Minibinder variants against a DUF6966 protein

The target is a DUF6966 domain-containing protein from Enterobacterales.

Target sequence: MKTKIQKLLFSIQLLLLENEQQEWAKRFELFSKQLDVDYKKTLLEIKGIFAGAGSFNDLVLHKKGEMLKSENNELNMLQDKLYDVLKEEILKIKIQ

Starting binder sequence: MEHVSIEEAARRLEELARAQPRYAKNYENLLSLVRRTDDPEDAKYYLEKGLRSSRRNAGLDAL

Predicted complex (target, then binder):
């Protein structure tokens, strides 16, 4: 499961880098490395980016003031996949 | 959701902020984008983003 999550984080990182979101891309790179150090804590930290001001949930990609279409569709798909995997893993950890 | 005016998108994002006060800033960010556009298709996309986030936020609260 950890490797599957890290592959998702890498896909998100690449999309963010390609679309001028360097601050977010750096966070996802760090999350991927932190999963090797403290798996449970890092899952909870990633869950935390879906909530709060300026969260990952409300991110919309623009270029030259225009909303991107295919890139935002891909972002939405990756956000849904990451949300589903995080929810599943956090529930497993809480049962343990 | 075939037709959504800019005004309707704004009103519905305001409703989401009131319904989920813990996540109000997320909807306020999307609302600011709605208020800056003159294209109803952009406003529709921002509302759809808010509705997707609303579902995820409800699921996160259940954890």

Nothing here rests on binding measurements: every structure and outcome is a prediction.

The first variant, Y46L, performs about as well in silico as the starting design. In the binder's third helix, Y46 lies against target V60 and M67 and hydrogen-bonds to target H62. Leucine retains only the M67 contact, so the ring and its hydroxyl appear dispensable in this setting. The starting design remains the template, meaning the best design so far, on which each variant is built.

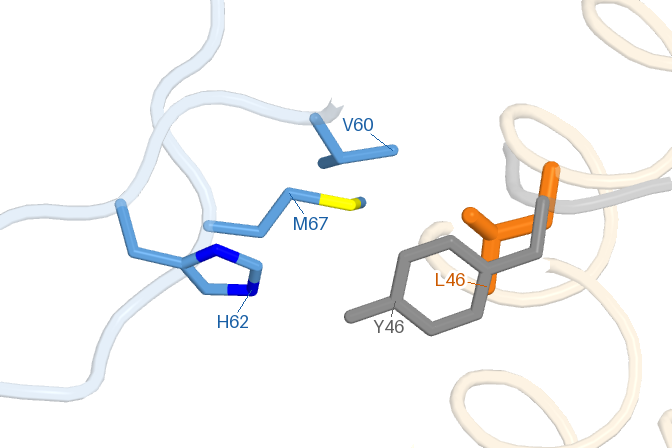
Y46L beside target V60, H62 and M67, with the old side chain in gray, the new one in orange and target residues in blue. The close-ups each come from a single predicted structure, whose polar contacts are dashed; some don't hold up in repeat predictions, and the text doesn't count them.

N26A also comes out roughly level with the template. In the binder's second helix, N26 hydrogen-bonds to target S55, whereas alanine gives up that bond and rests against target D58. The new contact may offset the loss, but the mutation is not carried forward.

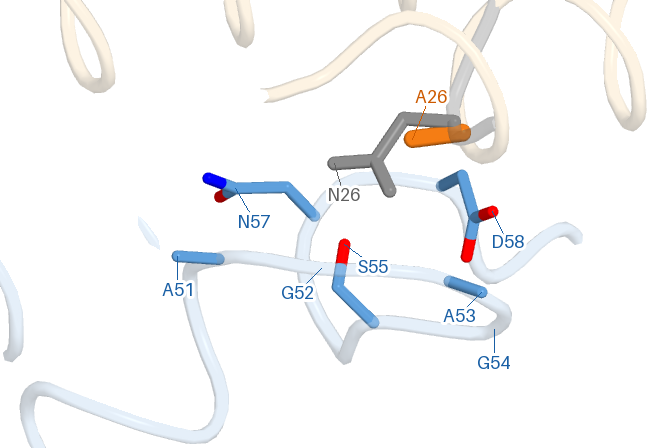
N26A next to the target loop that includes G52, S55 and D58.

L63E underperforms the template in silico. The binder's last residue, L63, sits in a loop and touches target K47, K87 and L91. Glutamate might seem a natural partner for the lysines, but their long hydrocarbon stems also offer a nonpolar surface, which may favor leucine. The variant cannot be placed reliably on the target, so this reading rests on the old contacts alone.

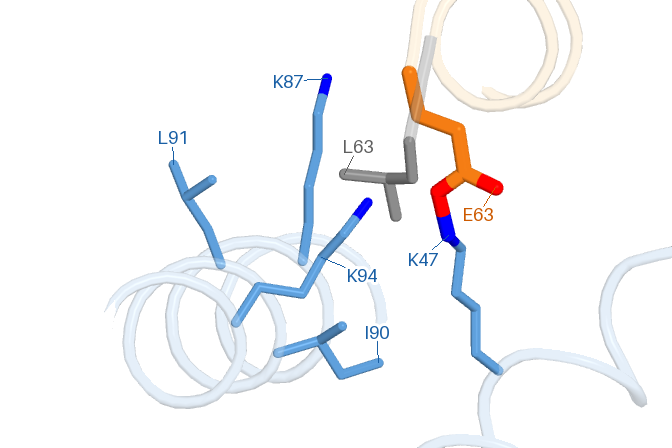
L63E among target K47, K87, I90, L91 and K94.

The double mutation K25G/R52N outperforms the template in silico. In the second helix, binder K25 leans on target A53, which glycine only grazes. In the third, binder R52 contacts target N76 and forms a salt bridge with target D80; asparagine loses the bridge but hydrogen-bonds to N76. Nearby, binder R56 gains hydrogen bonds to target N76 and Q79, while binder Y45 and K49 lose theirs to N76. This variant cannot show which mutation is responsible, and both enter the template.

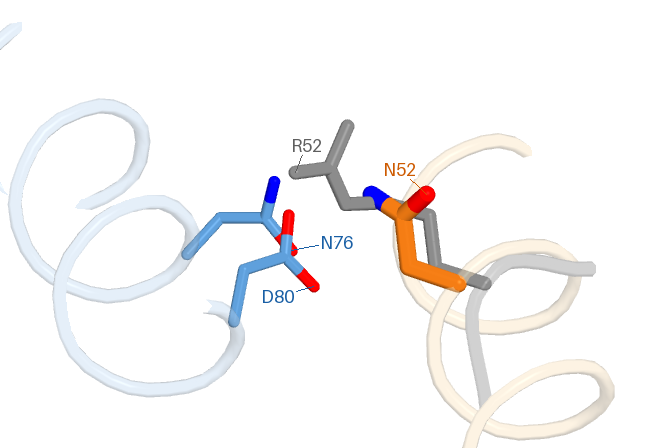
The R52N mutation with target N76 and D80.

With K49L, the design underperforms the new template in silico and is set aside. From the third helix, binder K49 runs along target D58, L59 and V60, hydrogen-bonding to the L59 backbone and to target Q79. Leucine has no side-chain donor for those bonds, a likely reason for the decline, although the model gives no trustworthy arrangement for this complex.

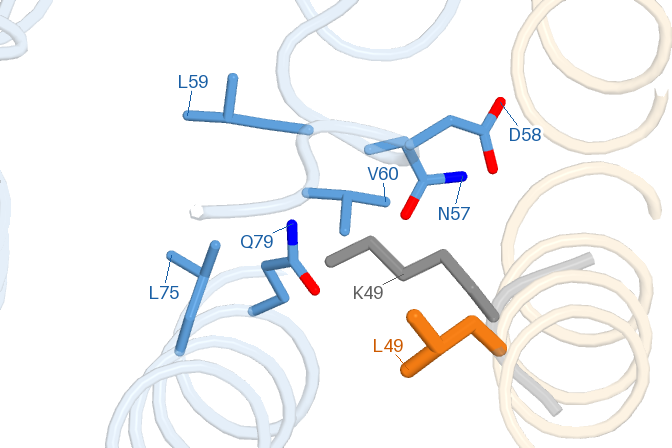
K49L near target D58, L59, V60 and Q79.

S53V outperforms the template in silico and is carried forward. Binder S53, in the third helix, touches target N57 and hydrogen-bonds to its backbone. Valine keeps the contact without the bond. Elsewhere, binder N29 settles against target D58, and binder R56 loses contact with target F50. The larger nonpolar side chain may fit this spot more snugly, enough to outweigh the missing hydrogen bond.

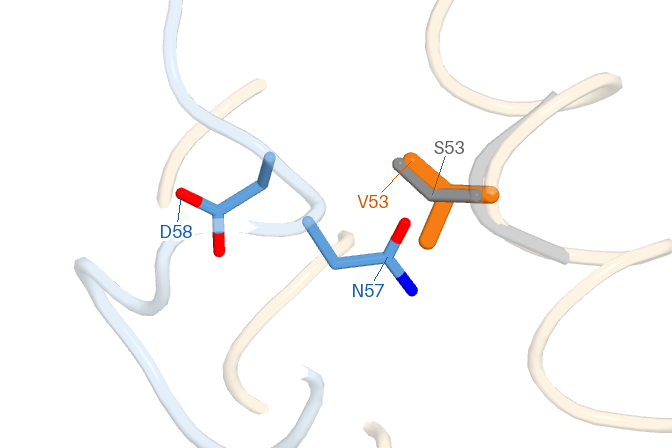
S53V alongside target N57 and D58.

K49L, now made on the template containing V53, again underperforms in silico. Leucine touches target N76 in place of lysine's contact with target D58 and its bonds to the L59 backbone and Q79. The neighbors shift too: binder Y45 moves its hydrogen bond from the backbone of target N72 to that of N73, and binder Y46 leaves target V60. A decline in both backgrounds suggests that lysine's amino group matters, and K49 stays.

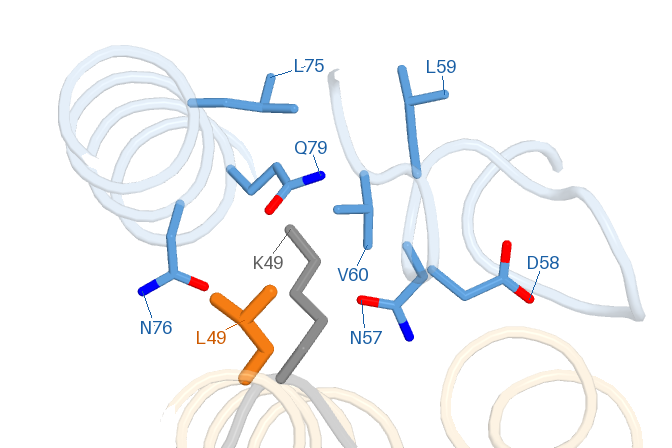
K49L with target D58, L59, N76 and Q79 around it.

Y46F/K49H underperforms the template by a wide margin in silico. Binder F46 keeps target M67 but loses V60 and the hydrogen bond to H62. Binder H49 bonds to the backbone of target N57 instead of reaching L59 and Q79. Histidine is shorter than lysine and usually uncharged, and the earlier single mutations make position 49 the likelier source of trouble. Still, neither of these substitutions is tested alone, so the loss belongs to the pair.

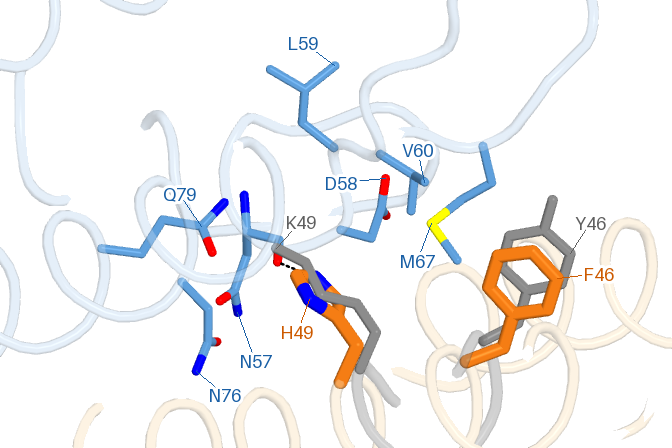
Y46F/K49H facing target N57, L59, V60, M67 and Q79.

The N26R variant heavily underperforms in silico. In the current template, binder N26 fits against target D58 and hydrogen-bonds to target S55, D58 and the backbone of G52. Arginine could in principle pair with the aspartate, yet no dependable binding geometry emerges. Since alanine is tolerated in the starting design, excess bulk beside this loop is a more plausible explanation than lost hydrogen bonds alone.

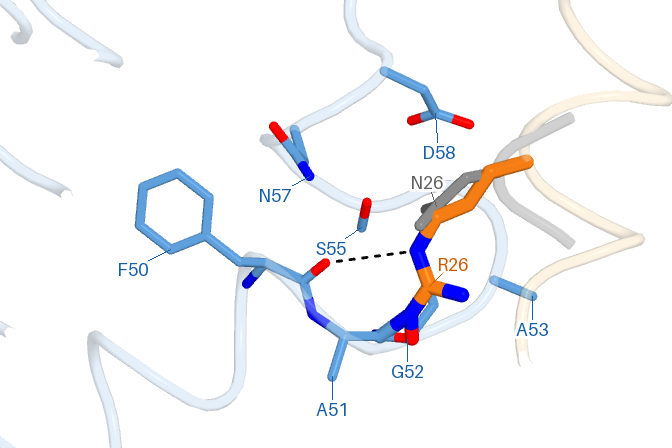
N26R at the target loop containing G52, S55 and D58.

N26V, too, underperforms the template by a long way in silico. Its position on the target is uncertain, so its new contacts are unknown. Valine cannot reproduce asparagine's bonds to target G52, S55 and D58, and unlike alanine it branches close to the backbone. The site may accept a compact polar residue or a very small one, while lacking room for a branched or long one.

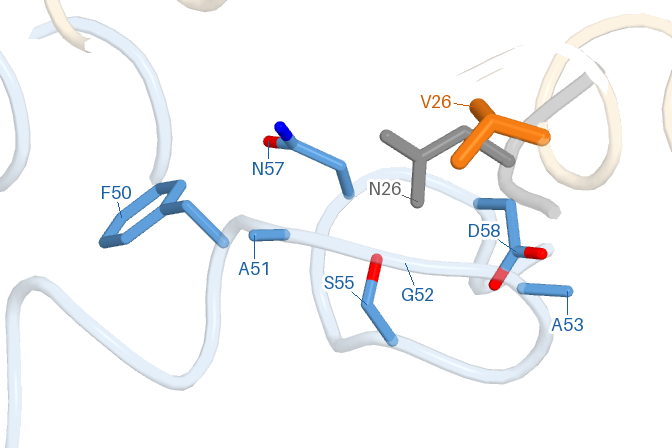
N26V shown with target A51, G52, S55 and D58.

L60A greatly underperforms the template in silico. Toward the end of the third helix, binder L60 nestles among target K47, F50 and Y83. Alanine loses that packing and makes only a hydrogen bond from its backbone to Y83. Farther away, binder Y23 parts from target A51 and binder Y45 from target N72. The size of the drop suggests that position 60 is a hydrophobic anchor that helps seat the whole binder.

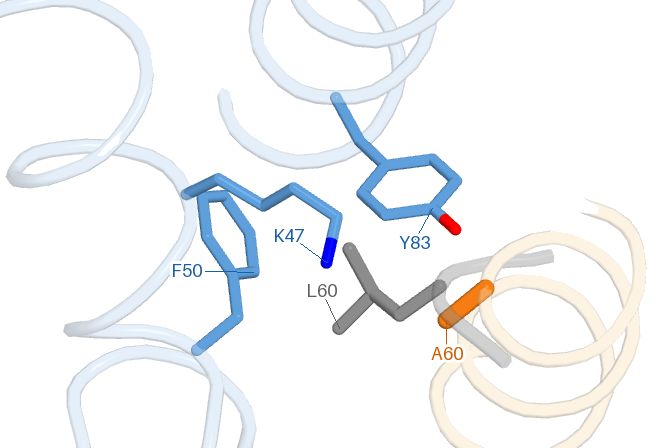
L60A opposite target K47, F50 and Y83.

Combining mutations as N26R/N29Y gives a variant that severely underperforms in silico. Both binder asparagines lie in the second helix and hydrogen-bond to target D58, with N26 also engaging target G52 and S55. Their bulkier replacements yield no credible model of the complex. Because N26R alone already causes a large decline, little can be said of N29Y except that it offers no rescue. The template is unchanged.

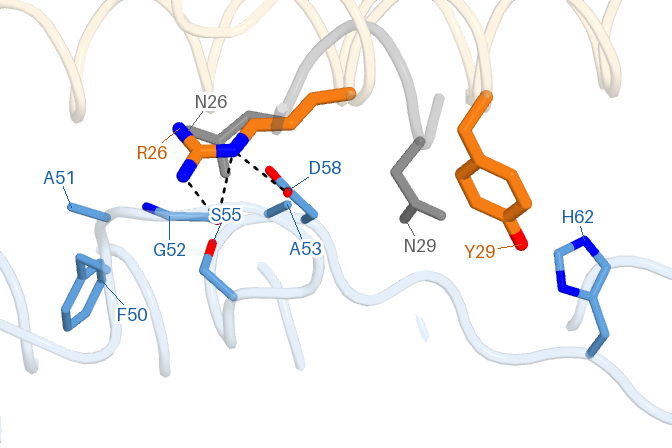
N26R/N29Y near target G52, S55, D58 and H62.

With L60F, the binder outperforms the template in silico and takes its place. Phenylalanine preserves leucine's contacts with target K47, F50 and Y83 and extends to target L86. Binder R56 also regains target F50, while binder N26 loses its packing against target D58. Alanine, leucine and phenylalanine rank in order of size here, which suggests that this partly aromatic patch rewards fuller coverage.

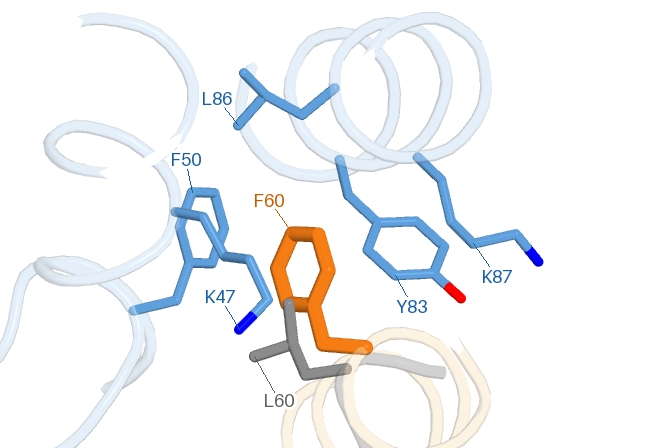
L60F among target K47, F50, Y83, L86 and K87.

N52R, which restores the starting residue, outperforms the template in silico and is kept. Binder N52 hydrogen-bonds to target N76, whereas arginine lies along N76 and reaches target D80 to form a salt bridge. Binder Y45 and K49 recover their hydrogen bonds to N76 as binder R56 releases its own. Charge pairing plausibly contributes to the gain. The result also hints that K25G/R52N owes its advantage to the glycine, though the backgrounds differ and glycine's faint contact does not explain a benefit.

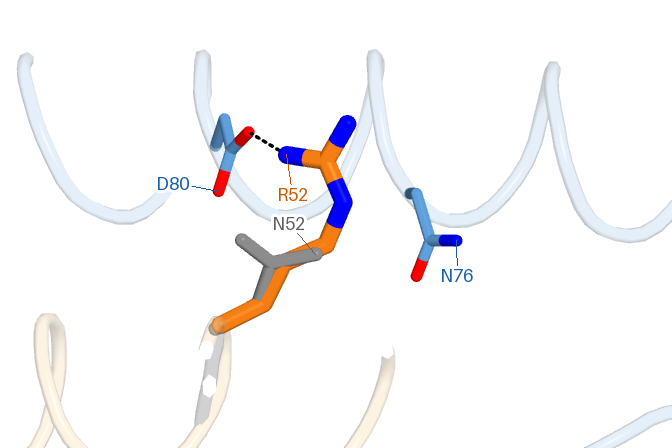
N52R beside target N76 and D80.

V53S/F60I underperforms the template sharply in silico and is not retained. Binder S53 again hydrogen-bonds to the backbone of target N57. Binder I60 touches target K47, F50 and Y83 but falls short of L86 and K87, which phenylalanine reaches in the template. Binder R56 also loses its bond to target Q79. Each mutation removes a residue that helps when introduced alone, so both may contribute, in unknown shares.

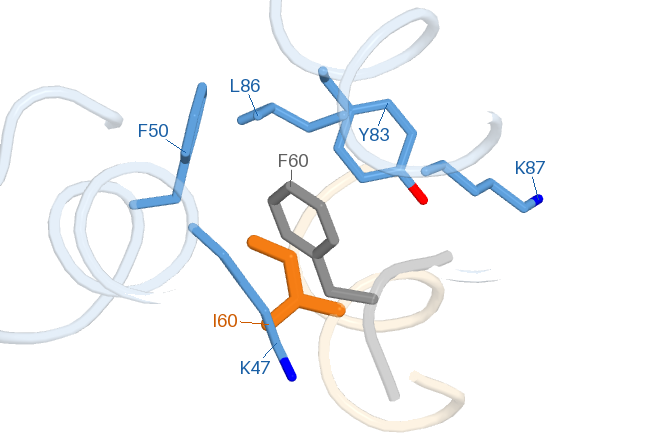
The F60I mutation with target K47, F50, Y83, L86 and K87.

L63F underperforms the template in silico. Binder L63 touches target K47, K87 and I90; phenylalanine keeps these, adds target Y83, L86 and L91, and hydrogen-bonds through its backbone to K47. Across the interface, however, binder Y23 loses target A51, binder N26 loses its bond to target S55, and binder N29 no longer presses against target D58. The larger ring may shift the binder, improving local packing at the expense of distant contacts.

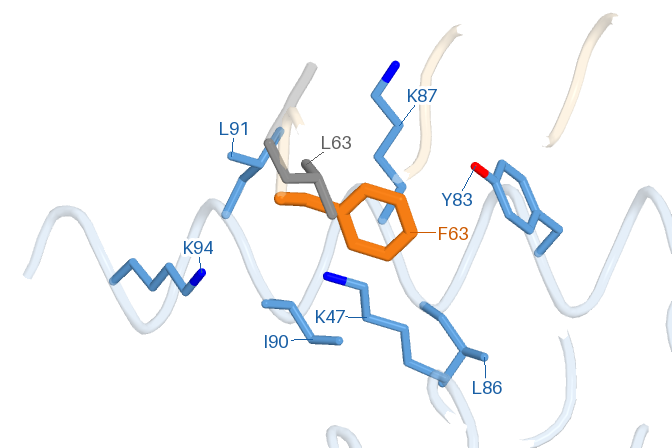
L63F surrounded by target K47, Y83, L86, K87, I90 and L91.

The best design overall is the template produced by N52R. It differs from the start by K25G/S53V/L60F and far outperforms it in silico, with a confidently predicted interface.

Final binder sequence: MEHVSIEEAARRLEELARAQPRYAGNYENLLSLVRRTDDPEDAKYYLEKGLRVSRRNAGFDAL

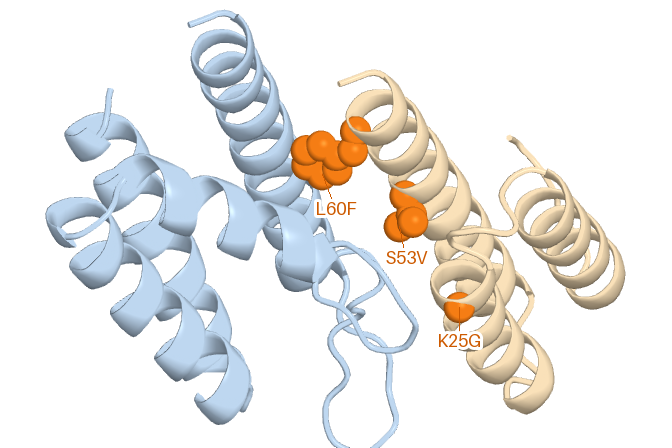
The final complex, with the target in pale blue, the binder in pale orange and the side chains that differ from the start as orange spheres.

Against this target, the predictions favor a hydrophobic anchor joined to a polar network, both carried mainly by the binder's third helix. Binder position 60 does best with phenylalanine, covering the patch around target F50, Y83 and L86. Nearby, position 63 prefers leucine to either glutamate or phenylalanine, and position 53 prefers valine to serine against target N57.

In the polar network, the predictions favor lysine at binder position 49, bonding to target N76, Q79 and the L59 backbone, and arginine at 52, pairing with target D80. From the second helix, a compact asparagine at 26 suits the target loop from G52 to D58, with alanine tolerated in the starting design. Binder Y45 and R56 are well connected in the model but never mutated, position 46 accepts leucine in the starting design, and support for G25 is indirect. The changes to avoid, by these predictions, are shrinking the anchor at 60, replacing the lysine at 49, and putting long or branched side chains at 26. Extra local contact is no guarantee of stronger predicted binding when the rest of the interface gives way.